User: The target is an ABM domain-containing protein from Streptomyces, with this sequence: MAGGYALVVRFTLRDSSAALQFDDLVAQTIEGIRTEAGTLVYAVHTPVDEPLVRVFYELYADRDAFEVHEDQVHTQRFLAAREVLLSNVEVTFLNELEDLSKRPGTEQS
The starting design is a 94-residue minibinder: HMTPKQKKQFKKEIKEKVEMLKRIVDFLKGAVKDARERNAPKEEVDFVMLILNLVLSYVNMLIELIKDNEDLREYYEALLKFAAILQELIAMLQ

Predicted complex (target, then binder):
Amino acid sequence: MAGGYALVVRFTLRDSSAALQFDDLVAQTIEGIRTEAGTLVYAVHTPVDEPLVRVFYELYADRDAFEVHEDQVHTQRFLAAREVLLSNVEVTFLNELEDLSKRPGTEQS
Amino acid sequence: HMTPKQKKQFKKEIKEKVEMLKRIVDFLKGAVKDARERNAPKEEVDFVMLILNLVLSYVNMLIELIKDNEDLREYYEALLKFAAILQELIAMLQ
């Protein structure tokens, strides 16, 4: 069906030090992610009042694009290393309802 | 000053962390071997080095946390081995 394949991931970090290390790990990973043609959105957030939490929204062109992202060396290193920084992770896989969505970069900037 | 229920839960948590760390250390052995064989660019080596230091720091924290706990001696011994492996891997990339 039309629309992308997406995830929302909620990471809870062990403590403030782990949170800073997580951000550094993401900073080292994001440059590789920016080269991925099929990765349409990779957005990293903090909830407003939860300094030990990071929320990722990820949108891929399709399931195959997600698998390409998962197979990248930079992704595999991130996935291995992040485990020592987390106290919890929650993942929700999503089918994008494209007709009901507005993607970043469809506006003039 | 833990209750018996708290001690059982703590041991379970340590066991799970040691199992996770074994998988991560095995992955890092491969990552270091690959980086060396390919003469990987400095940027990739720095990324692997970052991960090695993060994992080693965590292993050392767990070692200190459980070093005086006789019920967890087998996990303490495993963590010492992981630390030694990680230190060797770091040296191989420097």
């Amino acid at each position: 069906m039309a629309g992308g394949y997406a995830l929302v991931v909620r990471f809870t970090l062990r403590d403030s030090s782990a949170a800073l290390q997580f951000d550094d790990l993401v900073a080292q990973t994001i440059e590789g992610i920016r080269t991925e043609a099929g990765t349409l959105v990779y957005a990293v957030h903090t909830p407003v009042d939860e300094p030990l939490v990071r929320v990722f929204y990820e949108l891929y062109a399709d399931r195959d694009a997600f698998e390409v992202h998962e197979d990248q060396v930079h992704t595999q290193r991130f996935l291995a290393a992040r485990e020592v920084l987390l106290s919890n992770v929650e993942v929700t896989f999503l089918n994008e309802l494209e007709d009901l969505s507005k993607r970043p970069g469809t506006e003039q900037s | 000053h833990m209750t018996p229920k708290q001690k059982k839960q703590f041991k379970k948590e340590i066991k799970e962390k040691v199992e996770m760390l074994k998988r991560i250390v095995d992955f890092l052995k491969g990552a270091v071997k690959d980086a060396r064989e390919r003469n990987a660019p400095k940027e990739e080596v720095d990324f692997v080095m970052l991960i090695l230091n993060l994992v080693l720091s965590y292993v050392n924290m767990l070692i200190e946390l459980i070093k005086d706990n006789e019920d967890l001696r087998e996990y303490y011994e495993a963590l010492l081995k992981f630390a030694a492996i990680l230190q060797e891997l770091i040296a191989m990339l420097q």
Where do they meet?

Advisor: The site is mostly helical, around target residues Q21 to T29 and V73 to L85, with R14 on a loop. The binder's first helix presents M20 and F27, while its second presents F47, V48, L50, I51, L54 and Y58. All structures and binding effects here are computed, not measured.

User: What happens with F10R and E70P together in the binder?

Advisor: This mutant is predicted to bind worse, so the starting design remains the current lead. Neither F10 in the first helix nor E70 in a loop has a steady target contact, and the mutant cannot be placed reliably. The contacts do not explain the loss, and neither substitution can be singled out.

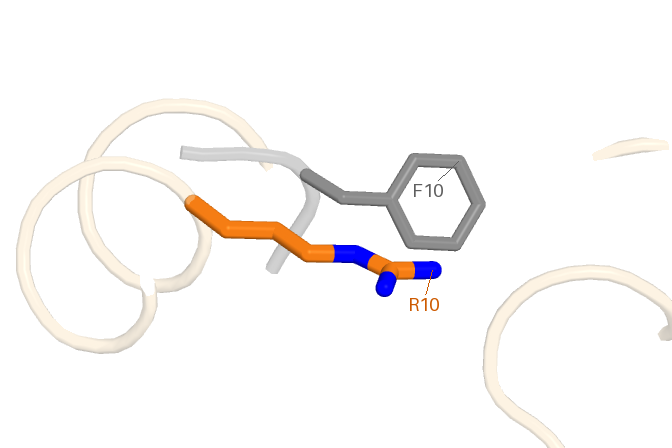
F10R is shown with the old side chain gray and the new one orange; target residues, blue in close-ups, are too distant to appear here. Each close-up shows one of several predicted models, with close polar atoms joined by dashes; the discussion ignores those that don't recur across predictions.

User: What about L50F, in the second helix?

Advisor: L50F is predicted to strengthen binding greatly and is carried forward. Leucine rests against target D24 and Q28; phenylalanine keeps both and also reaches L25. Binder L54 gains contact with target V84 and L85, while binder F47 loses target H74. The larger ring probably fills this space better and may adjust how the helix sits.

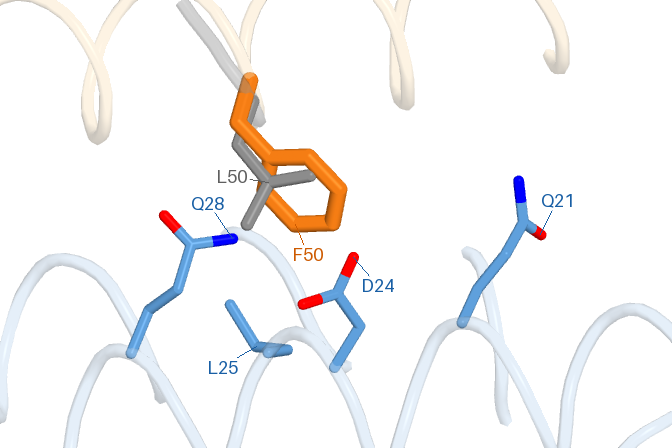
L50F is shown with target Q21, D24, L25 and Q28.

User: How does E44D compare with the current lead?

Advisor: It gives a predicted gain and joins L50F. Glutamate at this second-helix position lies against target R77 and forms a salt bridge with it. Aspartate, a carbon shorter, keeps the bridge without the packing, and binder V48 also eases away from R77. The shorter side chain may give up less flexibility to pair the charges.

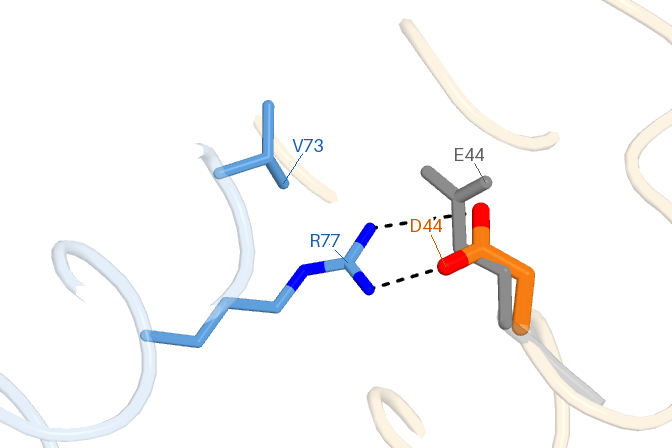
E44D is shown with target V73 and R77.

User: And F27H, in the first helix?

Advisor: F27H is computed to be strongly unfavorable and is dropped. Phenylalanine lies across target Q76, R77 and A80, whereas the mutant has no dependable bound arrangement. A smaller, more polar ring plausibly suits the alanine and the carbon chains of its neighbors less well.

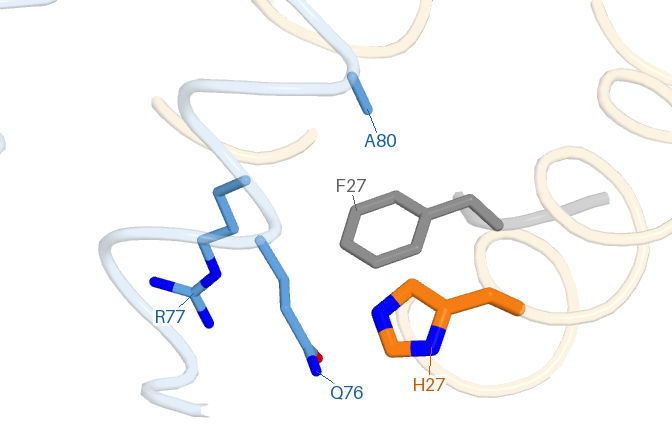
F27H is shown with target Q76, R77 and A80.

User: What does F27L do?

Advisor: This mutant is predicted to bind far more weakly, so F27 stays. Its placement is too uncertain to say what becomes of the contacts with target Q76, R77 and A80. Leucine is nonpolar too, which suggests that phenylalanine's size and flat shape matter.

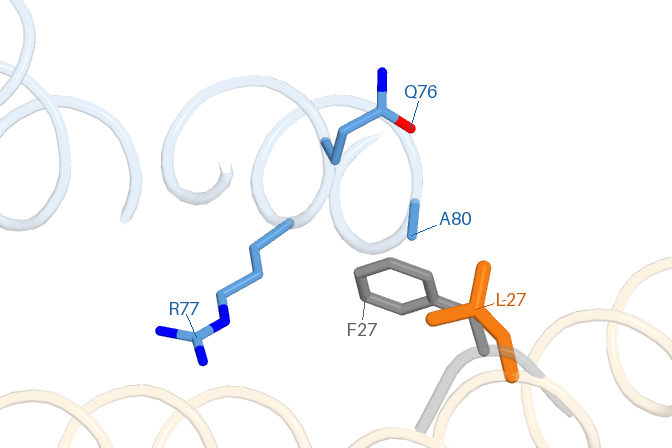
F27L appears beside target Q76, R77 and A80.

User: How about F47L, in the second helix?

Advisor: F47L is predicted to weaken binding and is not kept. Phenylalanine touches target L25, Q28 and R77, spanning both helical stretches of the site. Leucine retains only Q28, apparently lacking the reach to connect them.

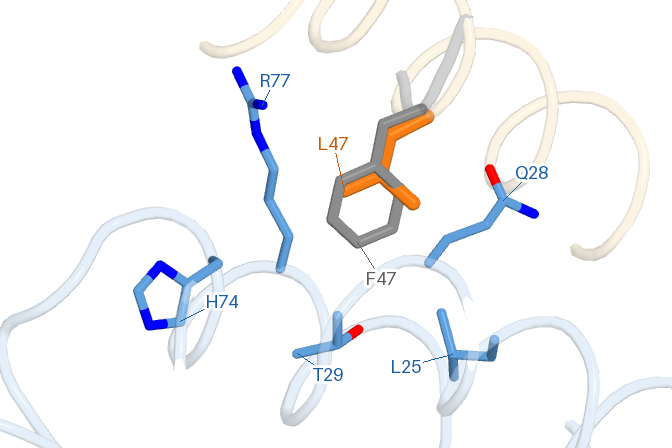
F47L is shown with target L25, Q28, T29, H74 and R77.

User: What comes of combining A31E and R38K?

Advisor: The pair is computed to be favorable, and both first-helix substitutions enter the current lead. A31 has no steady target contact, but glutamate lies along target R77 and forms a salt bridge with it. Binder R38 puts a positive charge near that same arginine, whereas lysine, though still positive, makes no lasting contact. Added attraction and reduced repulsion could both contribute; this mutant cannot separate them.

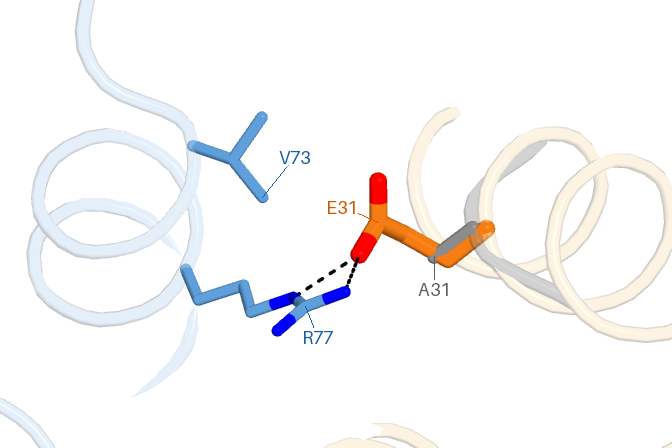
A31E is shown with target V73 and R77.

User: What is the effect of M20H?

Advisor: It brings a predicted loss, so methionine stays. From the first helix, M20 rests against target E83, which histidine only grazes. A flexible, nonpolar chain may follow the carbon portion of that glutamate better than a rigid, polar ring.

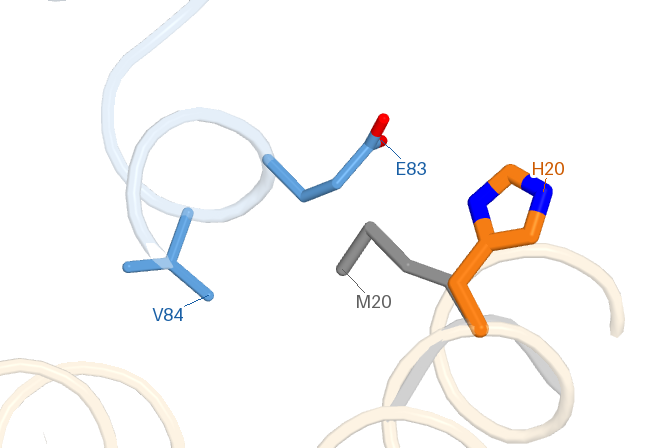
M20H is shown with target E83 and V84.

User: And F50Y together with Y58F?

Advisor: This mutant is predicted to bind worse, and neither substitution is kept. Y50 retains the ring's contacts with target D24, L25 and Q28, adding hydrogen bonds to D24 and the Q21 backbone. Farther along the second helix, F58 meets target R14 and V84 just as tyrosine does. The new bonds may not repay the cost of taking a hydroxyl out of water, or the Y58 hydroxyl may matter; the contacts do not settle it.

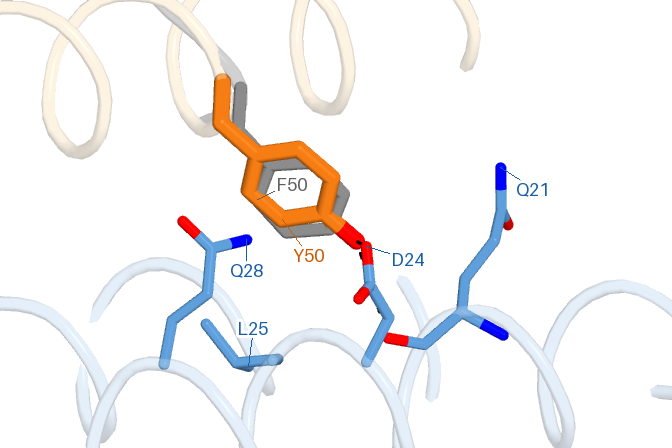
F50Y is shown with target Q21, D24, L25 and Q28.

User: How do I51W and V55Q fare together?

Advisor: They give a large predicted loss, leaving the current lead unchanged. On the second helix, I51 sits against target R77 and A81, and V55 against target V84. No reliable arrangement emerges for the mutant. Tryptophan may crowd the interface, and glutamine may be too polar beside valine, but either or both could be responsible.

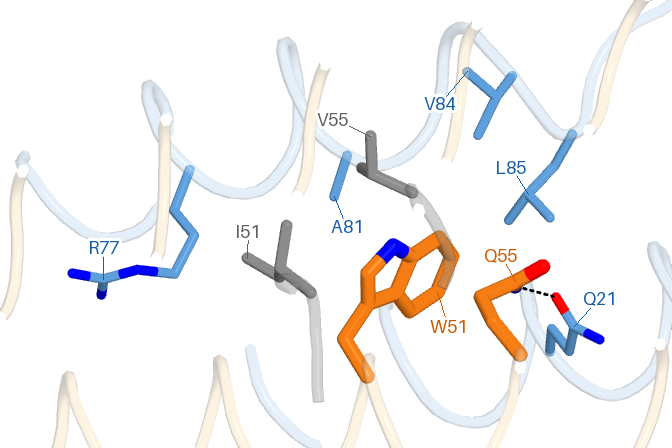
I51W and V55Q are shown with target Q21, R77, A81, V84 and L85.

User: What about F50Q?

Advisor: F50Q is computed to be unfavorable, so phenylalanine remains. Glutamine hydrogen-bonds to target D24 and Q28 but gives up the ring's packing against them and L25. Although this patch has polar residues, covering it with a broad nonpolar surface seems worth more than bonding to them.

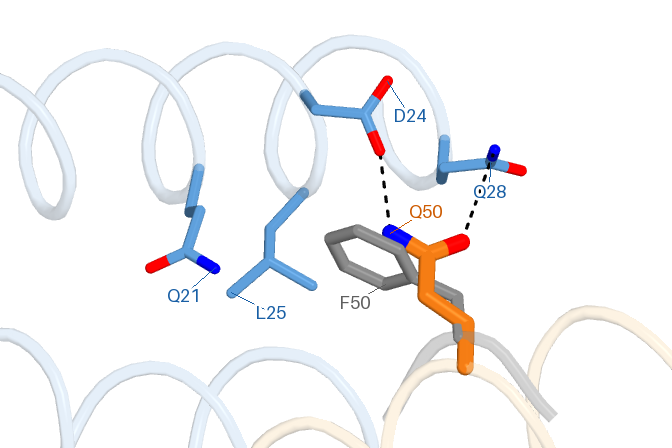
F50Q is shown with target Q21, D24, L25 and Q28.

User: What does I51V do?

Advisor: The valine mutant is predicted to bind more weakly and is set aside. Isoleucine reaches target R77 and A81, while valine, a carbon smaller, touches only A81. Binder V48 comes into contact with target R77, but that apparently does not make up for the missing reach.

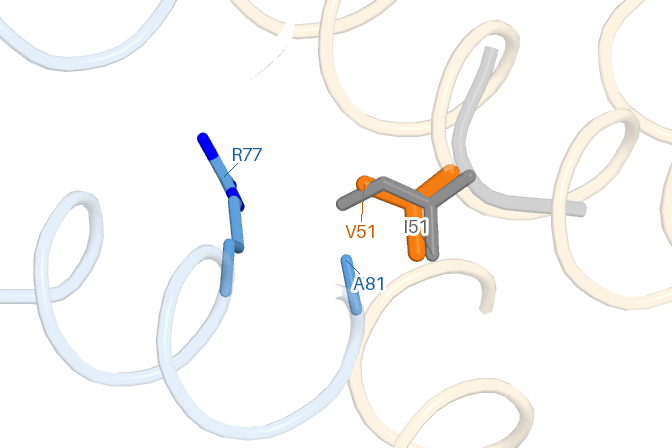
I51V is shown with target R77 and A81.

User: How does F27H behave now that the current lead includes E31 and K38?

Advisor: It is again predicted to weaken binding, though by a smaller margin than before, and is not adopted. This time the mutant can be placed, and histidine merely brushes target Q76, R77 and A80, where phenylalanine packs closely. That supports the idea that this patch needs a larger nonpolar face.

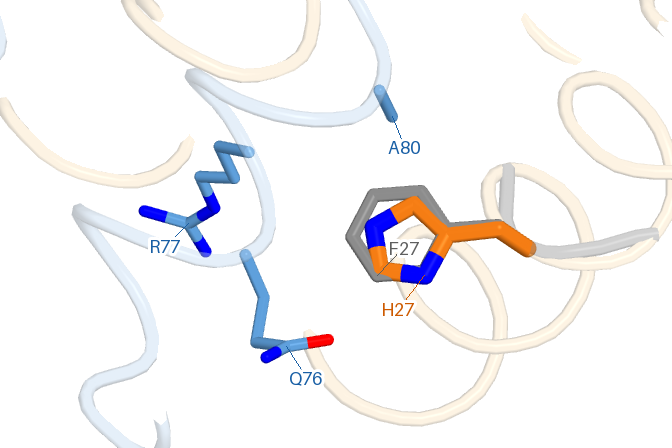
F27H appears beside target Q76, R77 and A80.

User: And F27E?

Advisor: The predicted loss is large, and F27 stays. Glutamate leaves target Q76, R77 and A80 for V73, and the binder shifts. Binder M20 and I24 move from target E83 to A80 and Q76, respectively. Binder R23 gains a hydrogen bond to target Q76, while binder E31 stops packing against target R77. The phenyl ring therefore seems to help hold the first helix in position, which a charged side chain does not do here.

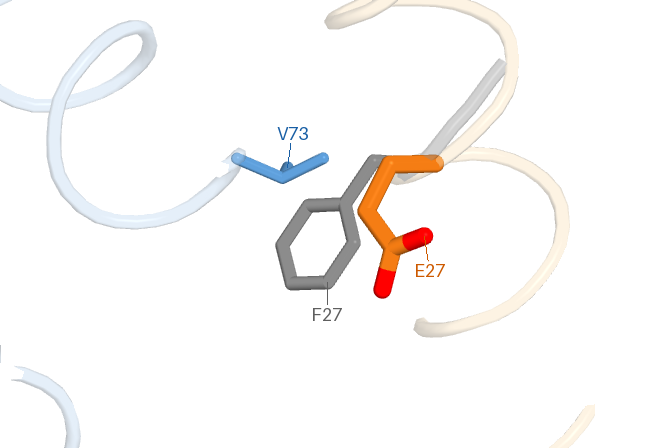
F27E is shown with target V73, with the old binder overlaid on the new pose.

User: What happens with L21W in the binder's first helix?

Advisor: L21W is computed to be strongly unfavorable and is discarded. Leucine only skims target V84, whereas tryptophan packs against it, and binder Y58 gains target L85. However, binder E31 loses its packing against target R77. The bulky ring may disturb how the helices sit, though the contacts alone do not explain so large a loss.

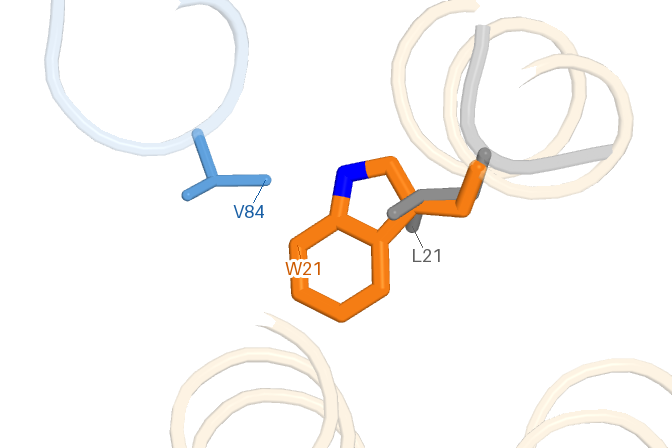
L21W is shown with target V84.

User: What does F27L do in the current lead?

Advisor: As before, it is predicted to bind far worse, so it is left out. Leucine keeps target A80 but loses Q76 and R77. It seems able to cover only part of the surface that the aromatic ring spans.

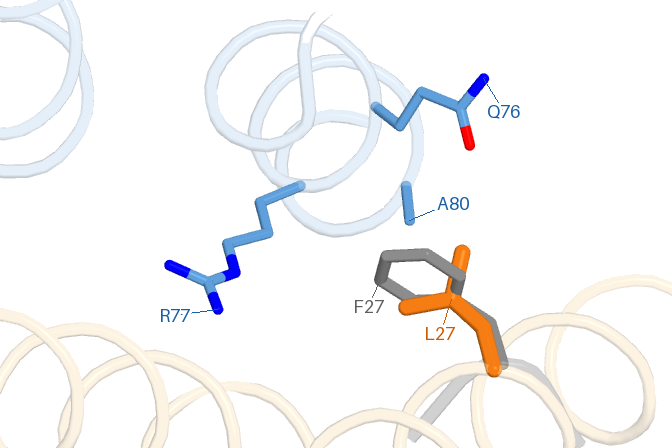
F27L is shown with target Q76, R77 and A80.

User: How about L54Y?

Advisor: This substitution is predicted to weaken binding sharply, and leucine is retained. L54 on the second helix nestles among target Q21, V84 and L85. The tyrosine mutant has no trustworthy placement, so its contacts are unknown. A longer, rigid side chain with a polar tip may not fit that space.

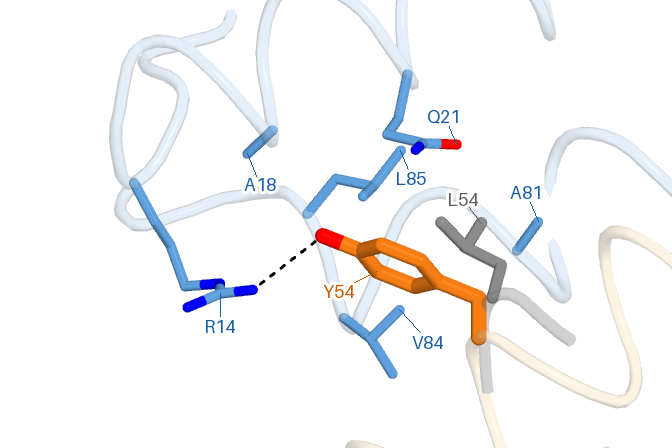
L54Y is shown with target R14, A18, Q21, A81, V84 and L85.

User: And V48W?

Advisor: V48W produces a large predicted loss and is not carried forward. Valine on the second helix makes only glancing contact with target R77. Tryptophan presses against that arginine, but binder E31 loses both its packing and its salt bridge there. The new contact probably displaces a more useful interaction.

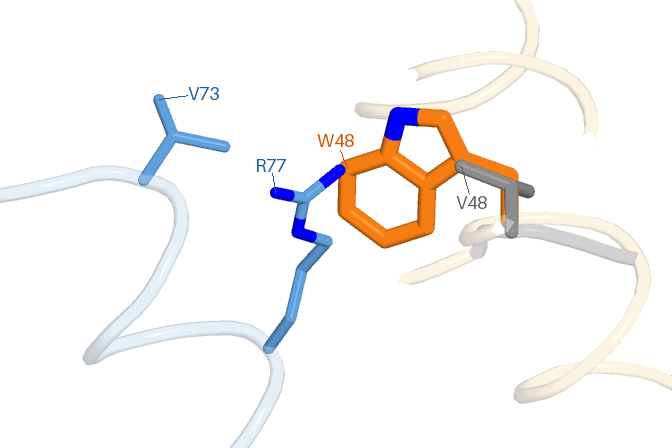
V48W is shown with target V73 and R77.

User: Which design is best overall?

Advisor: The design carrying A31E, R38K, E44D and L50F ranks highest and is predicted to bind far more tightly than the start. Its sequence is: HMTPKQKKQFKKEIKEKVEMLKRIVDFLKGEVKDAREKNAPKEDVDFVMFILNLVLSYVNMLIELIKDNEDLREYYEALLKFAAILQELIAMLQ

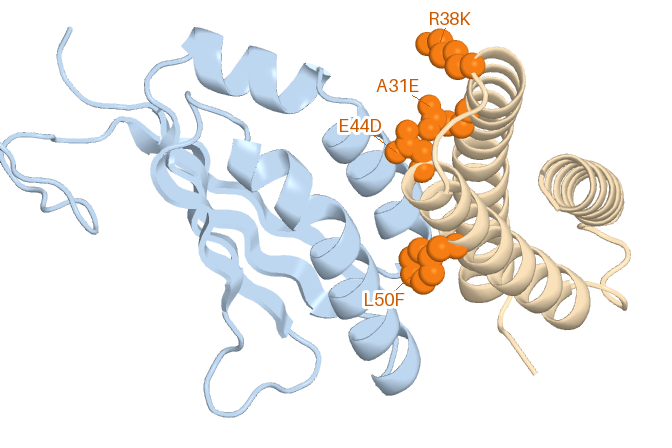
The final complex is shown with the target pale blue, the binder pale orange and the side chains that differ from the start as orange spheres.

User: What does this target want from a binder?

Advisor: The predictions favor phenylalanine at binder position 27, over target Q76, R77 and A80; at 47, linking target L25 and Q28 with R77; and at 50, against target D24, L25 and Q28. They also favor acidic partners for target R77, supplied by binder D44 and E31, although E31 is assessed only together with K38.

The rest of the modelled interface relies largely on medium-sized nonpolar side chains. Binder M20 and I24 meet target E83, binder I51 meets target R77 and A81, and binder L54 and V55 cover the area around target V84. Beside them, binder Y58 lies against target R14 and V84.

The predictions argue against smaller side chains at binder positions 27, 47 and 51, and against trading packing for polarity at 20, 27 or 50. They also disfavor bulky rings at 21, 48 and 54, even where the ring adds a contact.